Researcher: How can a nanobody grip a surface where tyrosines and phenylalanines lie among hydroxyls and charges? The target is a MAM domain-containing protein from oysters (Ostreidae).

Target: MLEFVLQSYFGIGPSQGSYYAVFTSSSTTQQYAFLVAEAYLPEFSVRVTFDYTTYGTGKVYFSYGQGETTRYTSLFNSSGDNKVWKTASATIPAGKKSFYYFTGYAGGNGFGVVAIDNVRVTQL

Starting nanobody: QVQLVESGGGLVQAGGSLRLSCAASGSTLNTVLMGWYRQAPGKQRELVATIHGEDIKDYADSVKGRFTISRDNAKNTVYLQMNSLKPEDTAVYYCRHTRLIGGRARDYWGQGTQVTVSS

Backbone model:
């Protein structure tokens, strides 16, 4: 049962507009963890922008769901080990009870890291 | 309260095929990730395949091209089609669901089903 460890990048709370979350594993069994948005998104269409980095066996996915039934759609997945911060964005269509989450993988065949930072939501 | 039951294991000759099933006792709503793991005697449990949502699939390198994960929401069931089986695929296979409940991830595991591949 592994989780992302939240670290404040610019202070405490979402009023800063940034998060720094890290998931690591050196387990011989690949592990995964979720970082779930704290609240539902506004009902209009939004763009979610975030920074990410991976190392070793690390992989990260960005997904969203809407409503009481969860049709979860993956909008982003990382490719390759890069050890540098990159910026990505994805559009979540207008809908009720919209939320997003990240899935991180690490371990299995060596040490891995997933880090997520600076998550921002803008109205479209 | 969610129970996962694997089935479809058994003894098969190398080169053969098996289809594992994992039925959930409740709705698969809120299930964000389904996966198959395996554990051979004296070894650690390893991830075999995952499916995110409806159709985003990922596989361990050792099974790519041979195994296919799929899901059927109407039957609350996830499948692992295993083709071109090899003796090193011998293991107990476990199903795992991850559900988001109240903004937290919760994991559910099946009891396991034995797959034995003879040479």

Modeller: It must cover the rings while satisfying the polar groups around them. All structures and binding effects here come from computation, not measurement. Numbering is sequential along each chain, and every substitution is in the nanobody, compared with the parent, the best design so far.

Researcher: Val32 in CDR1 sits against target Phe34, Tyr72 and Tyr101. What does Val32Thr do?

Modeller: Predicted affinity decreases, and the mutant has no reliable placement. Threonine has a similar shape, so its hydroxyl probably suits this aromatic patch poorly.

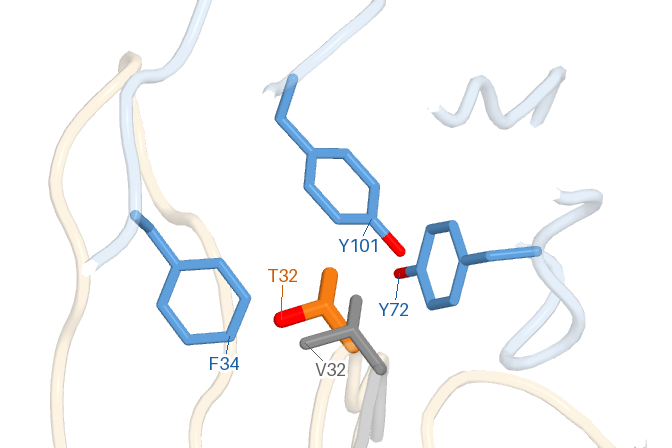
Val32Thr beside target Phe34, Tyr72 and Tyr101, with the old side chain gray, the new one orange and target residues blue. In every panel, a dashed line is a polar contact in that particular model; only those that persist from model to model count as bonds in the text.

Researcher: Gly103 in CDR3 only grazes target Val36. And Gly103Trp?

Modeller: Predicted affinity rises, making this the parent. Tryptophan lies against target Glu38, Ala39, Tyr40 and Phe99 and hydrogen-bonds to the Glu38 backbone, apparently covering surface that glycine leaves bare.

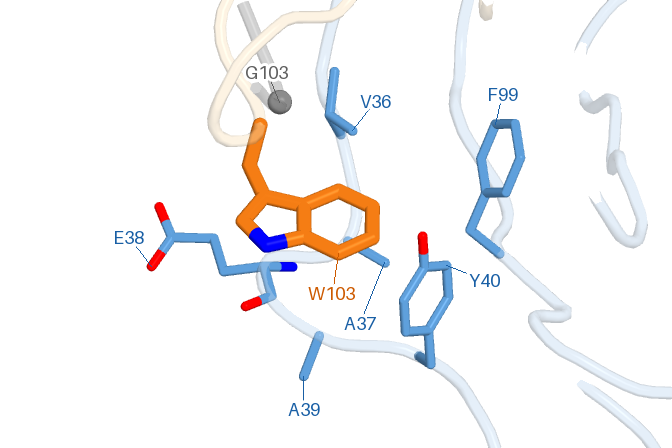
Gly103Trp with target Val36, Glu38, Tyr40 and Phe99.

Researcher: Leu100, also in CDR3, touches target Val36, Phe99 and Tyr101. What about Leu100Thr?

Modeller: It comes out far behind in the prediction, with no dependable binding geometry. A shorter, polar side chain probably cannot fill that hydrophobic patch.

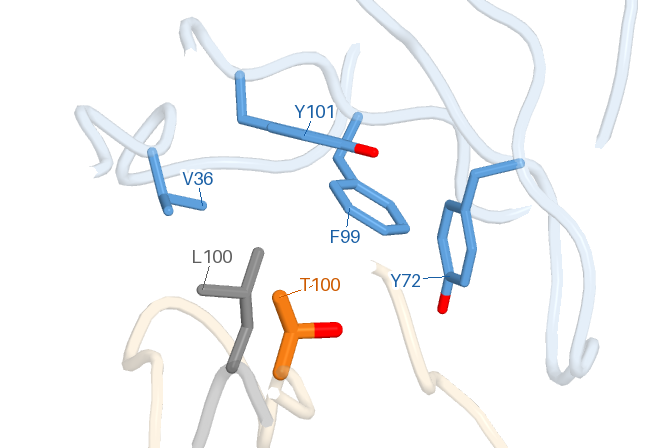
Leu100Thr with target Val36, Phe99 and Tyr101.

Researcher: His52 in CDR2 touches target Tyr61 and Tyr105, hydrogen-bonding to the latter. Suppose His52Phe is paired with Leu100Ile?

Modeller: The pair is computed to be strongly unfavorable, and the complex becomes uncertain. Phenylalanine lacks histidine's polar nitrogens and isoleucine branches earlier than leucine, but this mutant cannot separate their effects.

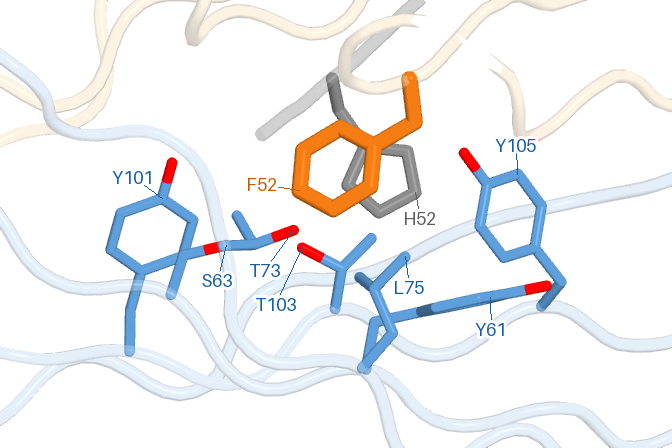
His52Phe with target Tyr61, Thr103 and Tyr105.

Researcher: What of Leu29Ile, Val32Gly and Asp107Gly together? Leu29 meets target Glu68, Val32 has its aromatic patch, and Asp107 brushes target Tyr32.

Modeller: Predicted affinity falls. Ile29 and Gly107 make no lasting contact, Gly32 only skims target Tyr72, and CDR3 contacts shift. Losing valine's packing is a plausible cause, though not an isolated one.

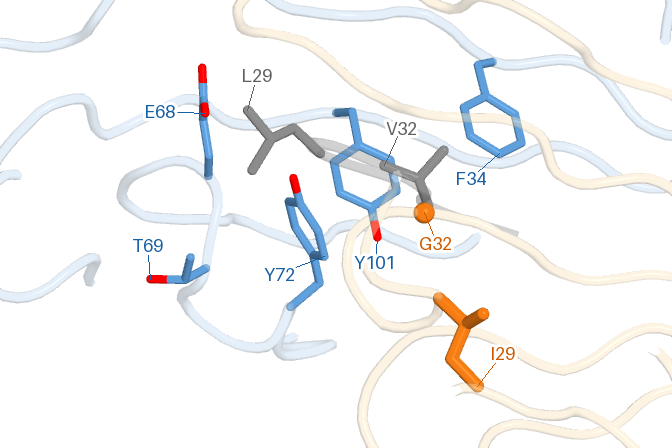
Val32Gly and Leu29Ile with target Phe34, Glu68, Tyr72 and Tyr101.

Researcher: Ile56 in CDR2 rests on target Tyr61 and Ser74. How does Ile56Phe fare?

Modeller: It is far inferior by the score and has no trustworthy placement. The ring may be too bulky there.

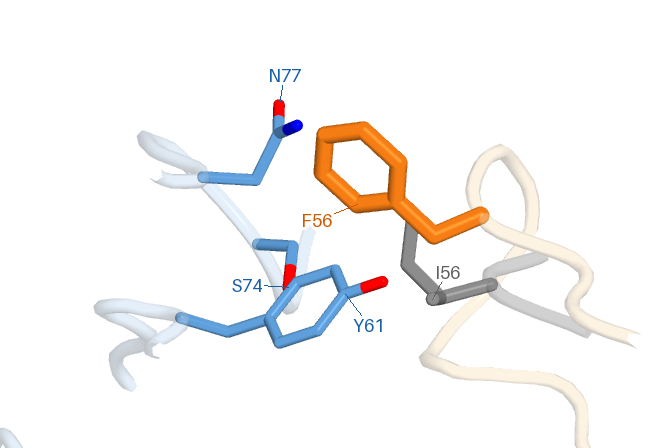
Ile56Phe with target Tyr61, Ser74 and Asn77.

Researcher: And His52Phe alone, replacing the histidine beside target Tyr61 and Tyr105?

Modeller: Predicted affinity falls sharply, again without a credible complex. This substitution could account for the earlier pair's result by itself, and a ring alone seems insufficient here.

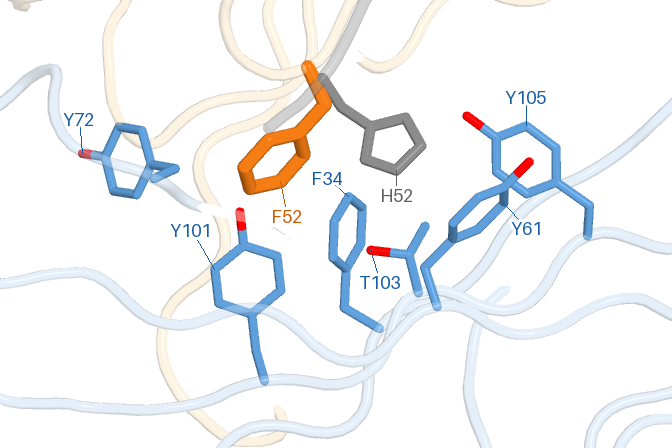
His52Phe, laid onto the parent's pose, with target Tyr61, Thr103 and Tyr105.

Researcher: Leu33 in CDR1 lies against target Tyr32 and Phe34. What does Leu33Ile change?

Modeller: The mutant comes out behind in the prediction. Isoleucine touches the same rings, and His52 gains contact with target Thr103, so the contacts do not explain the loss.

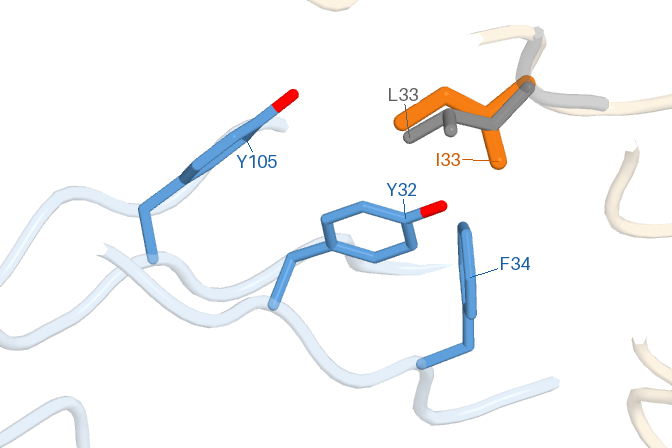
Leu33Ile with target Tyr32 and Phe34.

Researcher: Take Leu33Met, Gly53Asp and Leu100Ile together. Both leucines have the partners already described, while Gly53 in CDR2 hardly reaches target Tyr72 and Tyr101.

Modeller: Predicted affinity increases, and all three enter the parent. Met33 keeps both rings, and Ile100 retains target Val36 and Tyr101. Asp53 hydrogen-bonds to target Ser63 and Tyr101 and touches Tyr72 and Ser74. Those bonds are an appealing explanation, but the credit belongs to the set.

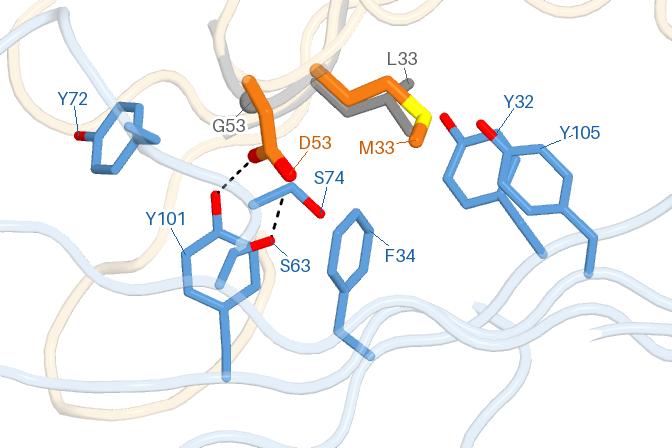
Gly53Asp and Leu33Met with target Tyr32, Phe34, Ser63 and Tyr101.

Researcher: His52 still touches target Tyr61 and bonds to Tyr105. What happens with His52Leu?

Modeller: It is computed to be highly unfavorable. Leucine contacts target Tyr61 and Thr103, but the Tyr105 bond disappears, as does Asp53's bond to target Ser63. A nonpolar residue here may unsettle the surrounding polar network.

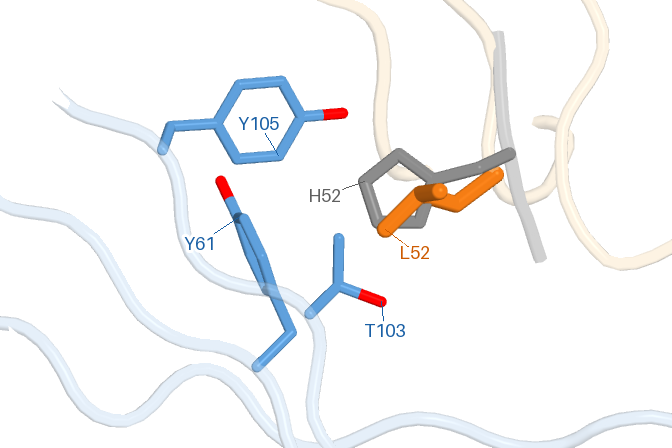
His52Leu with target Tyr61, Thr103 and Tyr105.

Researcher: Asp58 in CDR2 forms a salt bridge with target Lys59. What about Asp58Asn?

Modeller: It comes out ahead in the prediction and becomes the parent. Asparagine hydrogen-bonds to target Gln30 and lies against Tyr105. The salt bridge goes, along with another between Glu54 and target Arg71. Exposed ion pairs often contribute little, and a neutral amide may sit more easily beside the ring.

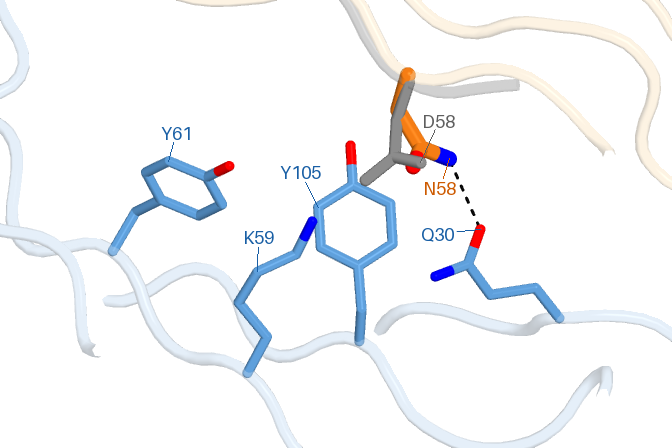
Asp58Asn with target Gln30, Lys59 and Tyr105.

Researcher: Consider Met33Leu, His52Leu and Arg106Ile. Met33 covers target Tyr32 and Phe34, His52 adjoins Tyr61 and Tyr105, and Arg106 in CDR3 grazes target Met1.

Modeller: Predicted affinity decreases steeply. Leu33 keeps both rings, Ile106 has no stable partner, and the bonds to target Tyr105 and Ser63 vanish again. His52Leu is the likeliest cause, given its effect alone.

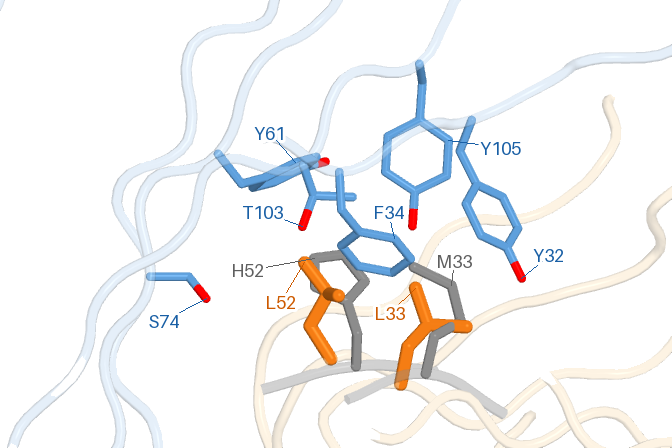
Met33Leu and His52Leu with target Tyr32, Phe34, Tyr61 and Tyr105.

Researcher: Trp103 covers target Glu38, Ala39, Tyr40 and Phe99, while Arg106 just reaches Met1. How about Trp103Leu with Arg106Lys?

Modeller: The mutant is superior by the score, so both carry forward. Leucine trades target Glu38 for Val36 and keeps the rest, while Lys106 stays marginal. Leucine may fit the nonpolar patch better, although the pair leaves that unproven.

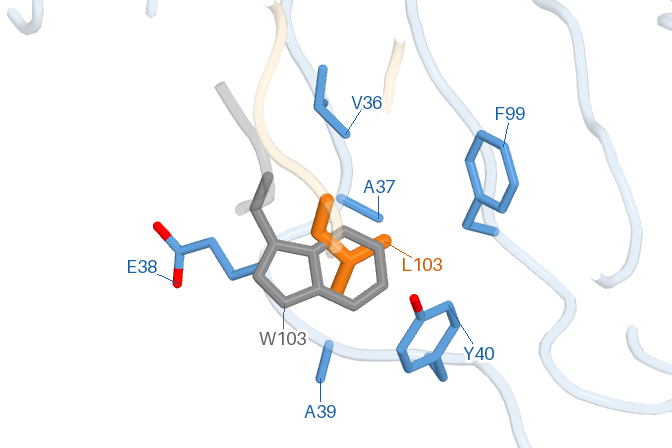
Trp103Leu with target Val36, Ala39, Tyr40 and Phe99.

Researcher: With Leu103 against target Val36, Ala39, Tyr40 and Phe99, what does Leu103Glu do?

Modeller: Predicted affinity falls a long way. Glutamate loses those partners and touches only target Glu38, probably giving up hydrophobic burial while bringing like charges together.

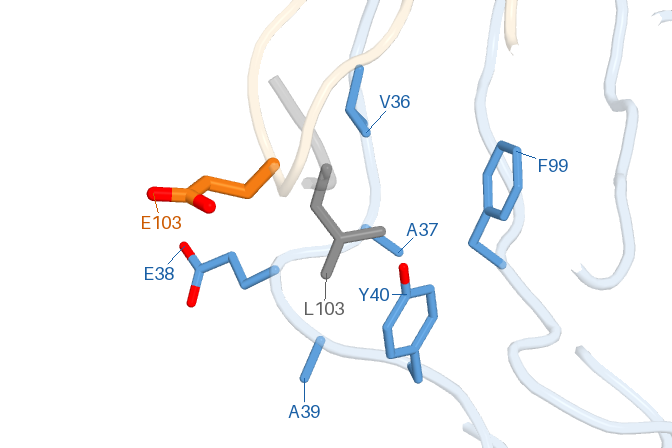
Leu103Glu with target Val36, Glu38, Tyr40 and Phe99.

Researcher: What if His52, touching target Tyr61 and bonded to Tyr105, changes through His52Lys?

Modeller: Predicted affinity is essentially unchanged, and the parent stays. Lysine hydrogen-bonds to target Ser63 and contacts Thr103. Set beside phenylalanine and leucine, this suggests that hydrogen bonding matters here, while the particular partner can vary.

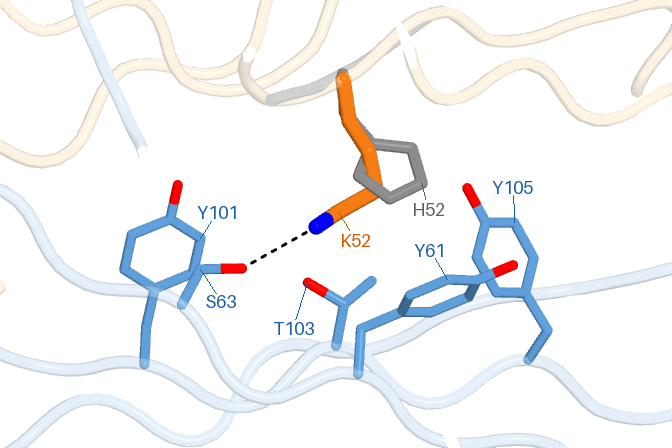
His52Lys with target Tyr61, Ser63, Thr103 and Tyr105.

Researcher: And Leu103Asp, putting a shorter acid where leucine meets target Val36, Ala39, Tyr40 and Phe99?

Modeller: It comes out far behind in the prediction. Aspartate also touches only target Glu38, and Asn58 loses a hydrogen bond that it makes to target Lys59 in the parent. The trouble seems to be charge more than length.

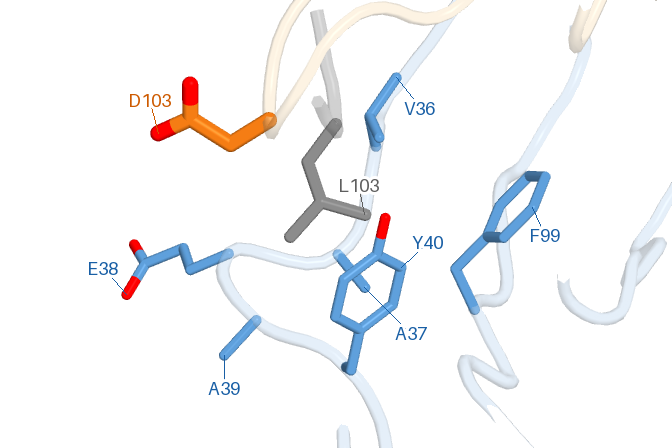
Leu103Asp with target Val36, Glu38, Tyr40 and Phe99.

Researcher: Asp53 bonds to target Ser63 and Tyr101 and touches Tyr72 and Ser74. What follows from Asp53Ile?

Modeller: Predicted affinity decreases greatly. Isoleucine keeps only target Tyr72, while His52 loses its bond to target Tyr105 and CDR1 its hold on target Thr69. The carboxylate's hydrogen bonds probably help seat the neighboring residues.

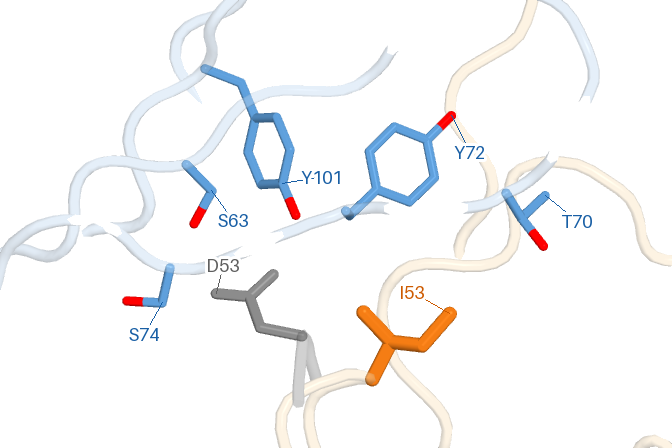
Asp53Ile with target Ser63, Tyr72, Ser74 and Tyr101.

Researcher: Which design is best overall?

Modeller: The one carrying Leu33Met, Gly53Asp, Asp58Asn, Leu100Ile, Gly103Leu and Arg106Lys. Its predicted affinity is far above the starting design's, and its interface is modelled with confidence.

Final nanobody: QVQLVESGGGLVQAGGSLRLSCAASGSTLNTVMMGWYRQAPGKQRELVATIHDEDIKNYADSVKGRFTISRDNAKNTVYLQMNSLKPEDTAVYYCRHTRIIGLRAKDYWGQGTQVTVSS

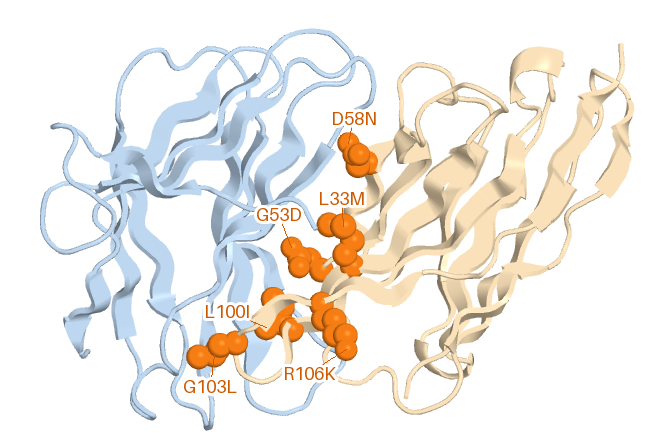
The final complex, with the target pale blue, the nanobody pale orange and side chains that differ from the start as orange spheres.

Researcher: What does this target want from a binder?

Modeller: The predictions favor nonpolar side chains over its aromatic face: Val32 against target Phe34, Tyr72 and Tyr101, Met33 against target Tyr32 and Phe34, isoleucine or leucine at binder position 100 against target Val36 and Tyr101, and Leu103 against target Tyr40 and Phe99. In CDR2 they favor hydrogen bonding: histidine or lysine at 52, Asp53 reaching target Ser63 and Tyr101, and neutral Asn58 near target Gln30, with Ile56 resting on target Tyr61. In the binder, they disfavor threonine at 32 or 100, isoleucine at 33, phenylalanine at 56, nonpolar replacements at 52 or 53, and acids at 103 beside the target's Glu38.